Side chains at the interface of a minibinder and ribonuclease H

The starting design was a 63-residue helical minibinder that sat with its second helix against bacterial ribonuclease H, the enzyme that cuts the RNA strand of RNA–DNA hybrids. Every structure and binding effect described here was computed, and none was measured.

The target sequence: MTGVVEIFTDGACSGNPGPGGWGALLRCGAHEREIAGGEAVTTNNRMELLAAIKALEVLKRRSVVRLYTDSQYVQRGVEEWMAGWKAKGWPKRIKNQDLWLRLDALTAQHDVRFLWVRGHAGHPENERADALARSAIGG

The starting binder: QEVYFKPTKEEFEEQYEAAKEWKKDNGITGKMTRSEVKDALEYQGESPQSDKVIDRLLERINQ

Predicted complex (target, then binder):
């Protein structure tokens, strides 16, 4: 493939639960793509997950990906919790299993490294993703 | 965005059971801390809860 794909994601809700949106910026070399979407009733955690999922779904071939998120929930799920959840057969109390299963399949298709960034700490690409997410709140 | 909705009685019971299960899975035999209750809820995917809800969970868990 021609280079590392950088993905910057964010999710937003105006109620939790409530109307929400997700946004992502994808960059590979000089090429950029912005995507966004929204839902009338959702949670911030679901929007954060969906941003990552939707961005990875855009990729047409196995890619090396750096995926930036300010969601500790997404980061800890991927790095700390998911192996245990899978080994236990997805305990009933774990929320958002539908999205976690989709994310797991996508991270098996690509070489993805999740990188956590602190929200609103002056990262221009994540600020763009945040603006996309907020503009899409409610669908 | 910090909009906290008060849980229903059923939701509170689920949070309590989730925290109890997390406590057991993590080998905590003494009293849980506020940080541990927050971790337990985050692990399950719960939305953030108000300090009053966290205090109620702590009180019940640590009886």
């Amino acid at each position: 493939m021609t280079g590392v794909v950088e993905i910057f994601t964010d999710g937003a809700c105006s109620g939790n639960p409530g109307p929400g949106g997700w946004g992502a910026l994808l960059r590979c070399g000089a090429h950029e793509r912005e995507i966004a979407g929204g839902e009338a009733v959702t949670t911030n955690n679901r929007m954060e997950l969906l941003a990552a999922i939707k961005a990875l779904e855009v990729l047409k071939r196995r890619s090396v990906v750096r995926l930036y998120t300010d969601s500790q929930y997404v980061q800890r799920g991927v790095e700390e919790w998911m192996a245990g959840w899978k080994a236990k057969g997805w305990p009933k109390r774990i929320k958002n299993q539908d999205l976690w299963l989709r994310l797991d399949a996508l991270t098996a298709q690509h070489d993805v490294r999740f990188l956590w960034v602190r929200g609103h700490a002056g990262h221009p690409e994540n600020e763009r993703a945040d603006a996309l997410a907020r503009s899409a709140i409610g669908g | 965005q910090e909009v906290y909705f008060k849980p229903t009685k059923e939701e509170f019971e689920e949070q309590y059971e989730a925290a109890k299960e997390w406590k057991k899975d993590n080998g905590i035999t003494g009293k849980m801390t506020r940080s541990e209750v927050k971790d337990a809820l985050e692990y399950q995917g719960e939305s953030p809860q108000s300090d009053k809800v966290i205090d109620r969970l702590l009180e019940r868990i640590n009886q």

On the binder's second helix, Y43 rested against the target's W81, W85 and I94, while D39 and E42 formed salt bridges with target R76. From the first helix, binder E21 and D25 paired with target R93 and K88, and the binder's N-terminal stretch lay along the target loop from G15 to P17.

We begin just past the second helix, with E46→F. The binder's glutamate had lain against target K95 and formed a salt bridge with it. Predicted affinity stayed about the same, and the starting design was kept. The phenylalanine could not be placed reliably, so we cannot say what, if anything, made up for the lost charge pair.

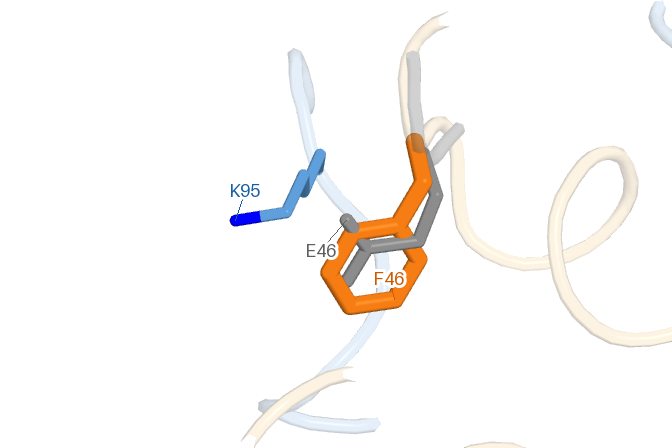
E46→F beside target K95, with the old side chain in gray, the new one in orange and the target in blue. Dashes in these pictures mark polar contacts in a single prediction; the text goes by what most predictions agree on, which may be fewer bonds.

The next mutant, F5→S, changed an N-terminal residue whose ring had leaned on target G15, N16 and P17. It was predicted to bind more tightly and became the best design so far. The serine only grazed N16 and P17. Perhaps this loop, with its exposed backbone and asparagine, accommodated a small polar neighbour more easily than a bulky ring.

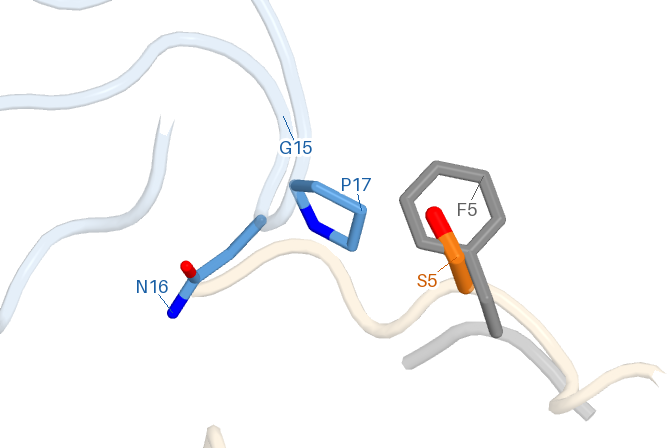
F5→S with target G15, N16 and P17.

On that background came E42→M, at a second-helix glutamate that paired with target R76 and touched W81. The modelled interaction got stronger, and the substitution was carried forward. Methionine settled against target Q72, Y73 and W81, and binder E46 gained a backbone hydrogen bond to target N45. A flexible nonpolar chain probably suited this aromatic patch well enough to outweigh the salt bridge.

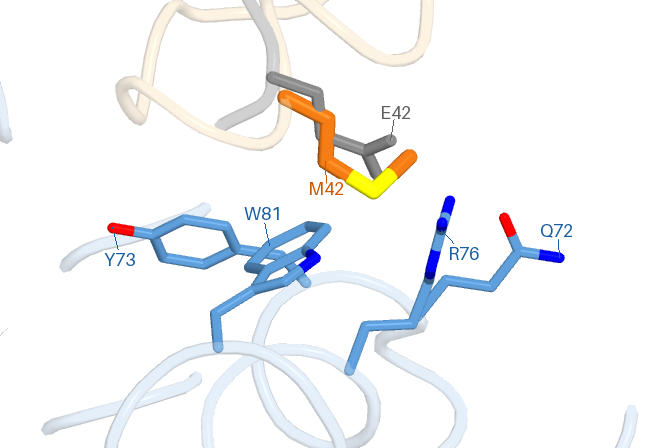
E42→M among target Q72, Y73, R76 and W81.

Back near the binder's N-terminus, E2→N replaced a glutamate that rested on target N44. Predicted affinity decreased, so the glutamate stayed. Yet the asparagine kept that contact and made hydrogen bonds to N44 and the backbone of target C13. The contacts do not explain the loss, and they remind us that an added hydrogen bond need not be a net gain.

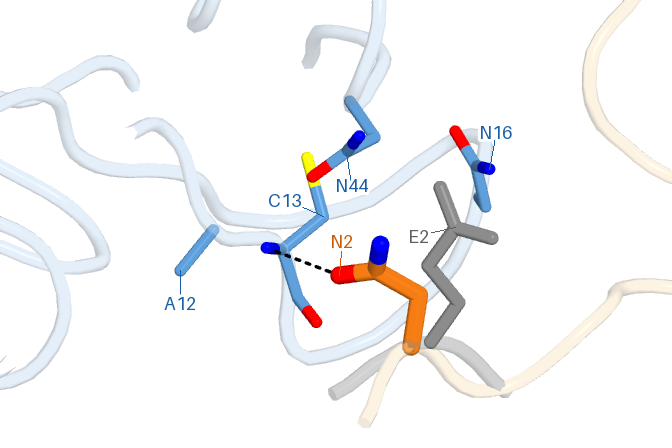
E2→N with target A12, C13, N16 and N44.

Now consider Y43→D/G45→Y. Binder Y43 had nestled against target W81, W85 and I94, with a hydrogen bond to W85, and G45, in the following loop, had made a backbone hydrogen bond to target N45. This mutant was predicted to bind far more weakly and was set aside. Neither new residue had a dependable position. A charge beside the tryptophans could have been costly, as could a ring in place of glycine, but the pair does not separate these effects.

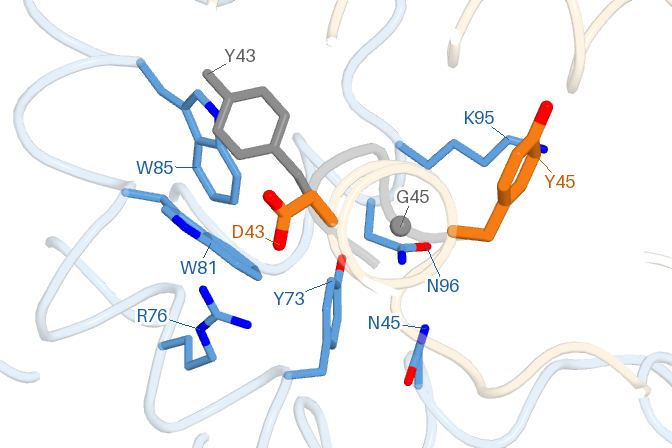
Y43→D/G45→Y laid onto the earlier design's pose, with target residues including N45, W81, W85 and K95.

In Q1→Y/Y43→D, the same substitution at the tryptophan patch was combined with one at the binder's first residue, which had only brushed target C13, H120 and R134. The modelled interaction got much weaker, and neither change was kept. Again the placement was uncertain. Since both mutants shared D43, suspicion fell on the exchange of an aromatic ring for a short, charged side chain.

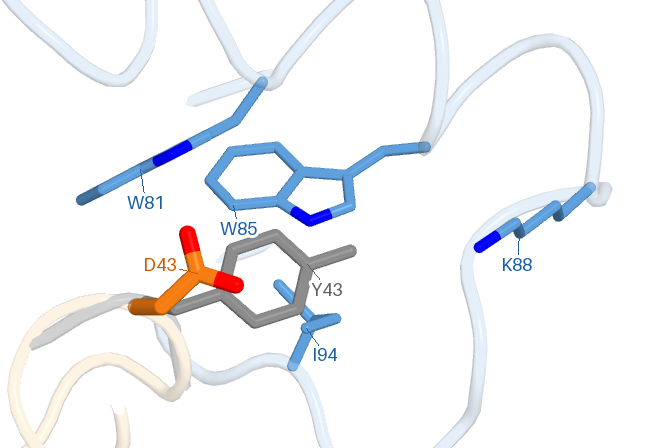
Y43→D laid onto the earlier design's pose, beside target W81, W85, K88 and I94.

One position along the helix was Q44→Y. The glutamine had lain against target R93, its backbone hydrogen-bonded to that of target K95. Predicted affinity increased greatly, making this the best design so far. Tyrosine preserved both contacts and also reached target I94, although binder E46 lost its backbone bond to N45. The broad ring likely covered the arginine and the neighbouring isoleucine better than glutamine could.

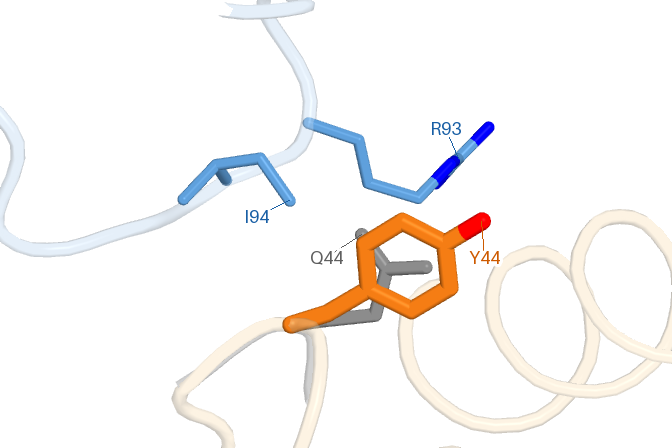
Q44→Y against target R93 and I94.

With Y44 in place, E2→N came up again, the glutamate now having no lasting contact with the target. This time predicted binding was essentially unchanged, and the mutant was not adopted. Asparagine again touched target N44 and hydrogen-bonded to it. The effect of this substitution apparently depended on the rest of the binder.

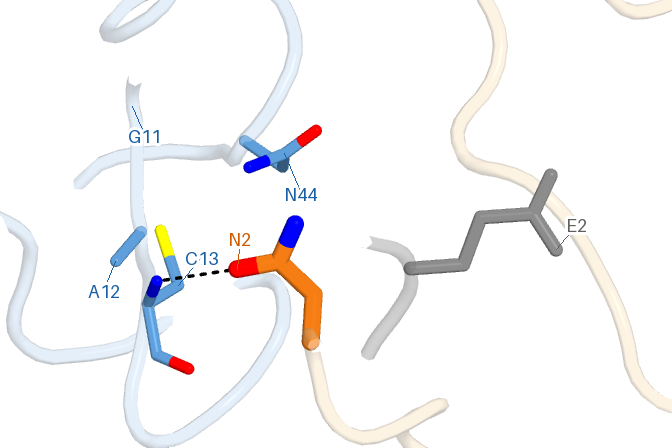
E2→N with target G11, A12, C13 and N44.

T33→S trimmed a binder loop residue that did not engage the target. The modelled interaction held level, and threonine was retained. Serine made no regular contact either, so the missing methyl group presumably mattered little.

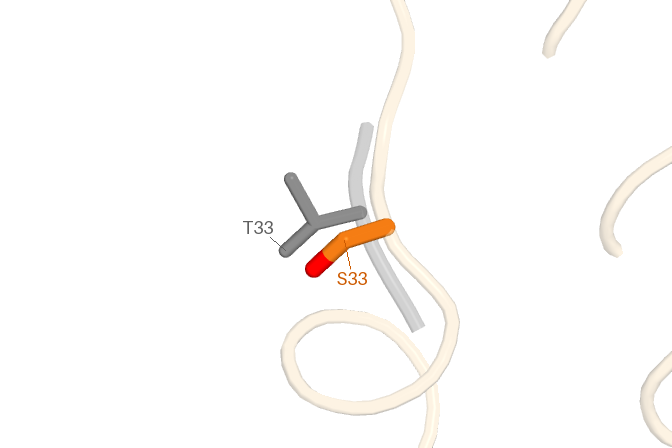
T33→S, with no target residue near enough to draw.

E59→K reversed a charge on the binder's third helix, also out of contact with the target. It was expected neither to help nor to hurt, and was left behind. The lysine found no partner, consistent with a position away from the interface.

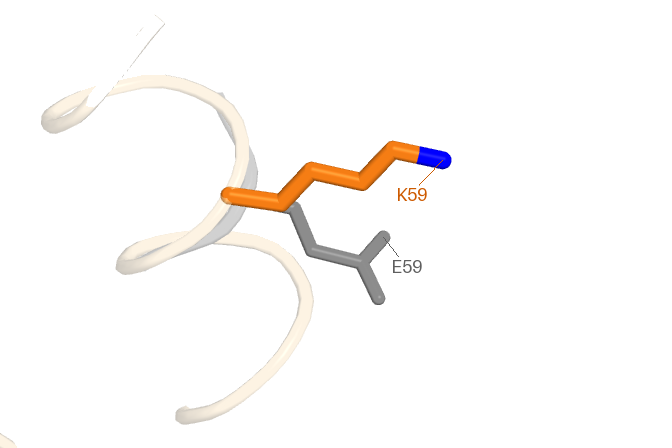
E59→K, with no target residue within drawing distance.

We return to the second helix for Y43→L, which removed the ring that met target W81, W85 and I94, along with its hydrogen bond to W85. Predicted affinity decreased sharply, and tyrosine stayed. No trustworthy pose emerged for leucine. Being hydrophobic was seemingly not enough here, perhaps because a shorter, branched chain could not stand in for a flat ring.

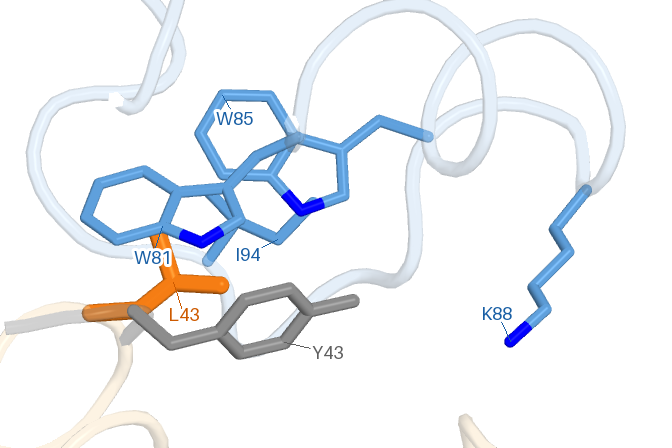
Y43→L with target W81, W85, K88 and I94.

Y43→F took from that tyrosine only the hydroxyl, its hydrogen-bonding link to target W85. The mutant was predicted to bind about as tightly, so the best design so far stood. Phenylalanine still lay against W81, W85 and I94, without the hydrogen bond. Set beside leucine and the aspartate mutants, this suggests that the aromatic ring did most of the work.

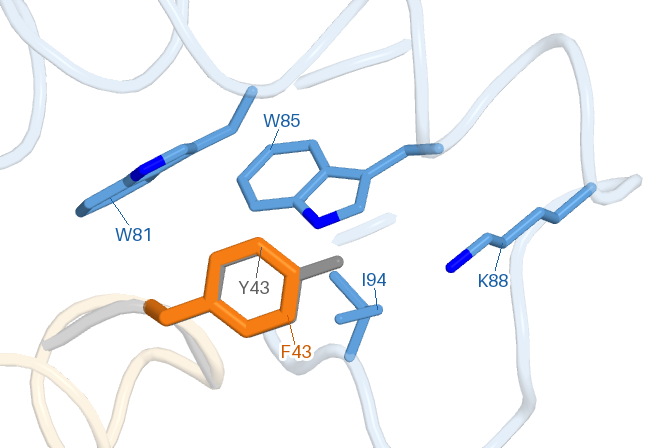
Y43→F with target W81, W85, K88 and I94.

E17→W/Y44→Q altered a first-helix glutamate that skimmed target R93, together with the tyrosine that covered R93 and I94. The modelled interaction became far weaker, and the pair was dropped. Tryptophan likewise only skimmed R93. Glutamine held the backbone bond to target K95 but lost the side-chain packing, while binder E14 gained a salt bridge with R93. Given the earlier result for Q44→Y alone, losing the ring was the likely cause, though W17 may have contributed.

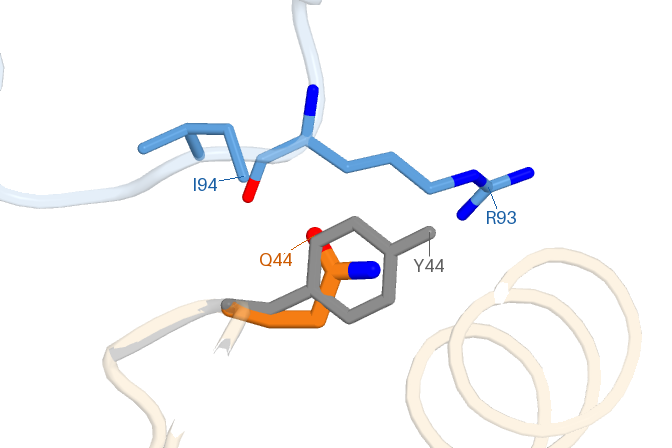
Y44→Q beside target R93 and I94.

Then came E2→N/E46→F. Binder E2 had no settled partner, while E46 lay along target K95 and paired with its charge. Together the substitutions were expected to help, and this became the best design so far. N2 lightly touched target C13 and N44, and F46 rested on K95 and made a backbone hydrogen bond to target N45. Elsewhere, binder E14 formed a salt bridge with K95, binder A18 met target R93, and binder S5 lost a hydrogen bond it had by then made to the backbone of target N16.

Notice that neither substitution had raised predicted affinity alone, although E46→F had been tried only on the starting design. One reading is that the ring could now cover the lysine's hydrocarbon stem while E14 satisfied its charge, but the gain belongs to the pair.

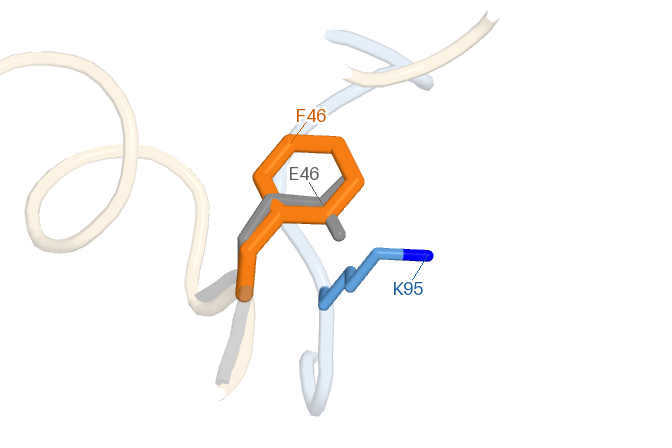
E46→F against target K95.

From there, N2→P replaced the asparagine that brushed target C13 and N44. Predicted affinity hardly moved, and asparagine was kept. Proline made no persistent contact, which suggests that those light touches had contributed little.

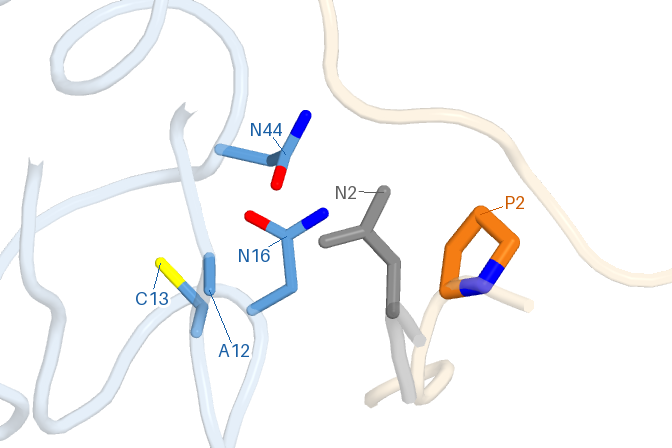
N2→P with target A12, C13, N16 and N44.

Next door, V3→T put a hydroxyl on a binder residue that grazed target G15 and N16. The modelled interaction was about as strong as before, so valine remained. Threonine made glancing contact with target C13, S14, G15 and N16, and binder N2 gained a hydrogen bond to the C13 backbone. At this edge, new polar contacts may merely have replaced those with water.

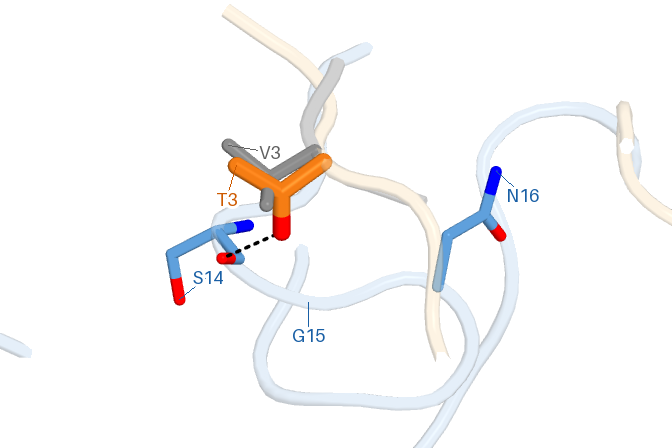
V3→T alongside target S14, G15 and N16.

The best design overall therefore carried E2→N/F5→S/E42→M/Q44→Y/E46→F. It was predicted to bind far more tightly than the start, with a confidently modelled interface.

Its sequence: QNVYSKPTKEEFEEQYEAAKEWKKDNGITGKMTRSEVKDALMYYGFSPQSDKVIDRLLERINQ

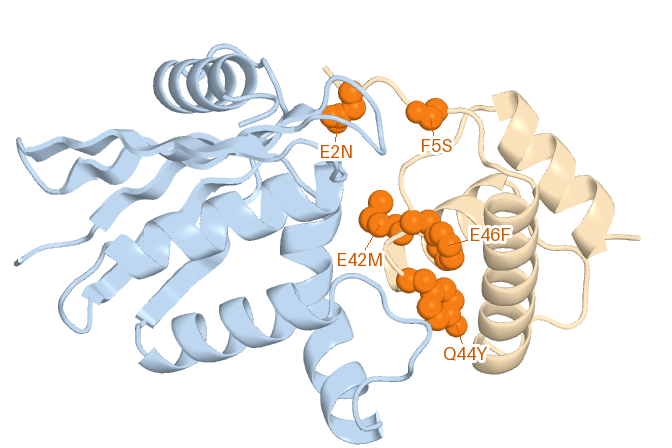
The whole final complex, with the target in pale blue, the binder in pale orange and the side chains that differ from the start as orange spheres.

So what does this target want from a binder? The predictions favored a largely nonpolar run from binder positions 42 to 46: methionine at 42 against target Q72, Y73 and W81, tyrosine or phenylalanine at 43 against W81, W85 and I94, and tyrosine at 44 over R93 and I94. Phenylalanine at 46, on target K95, was favored only in company with other substitutions. Backbone hydrogen bonds tied binder 44 to target K95, and binder 45 and 46 to target N45. Around this core, the binder's acidic E14, E21 and D39 met target K95, R93 and R76, respectively, and binder S47 hydrogen-bonded to target N16.

Near the binder's N-terminus, the predictions preferred serine to a bulky ring at position 5 and gave no reward for extra polar contacts at 2 and 3. Above all, they argued against giving up the aromatic rings at 43 and 44.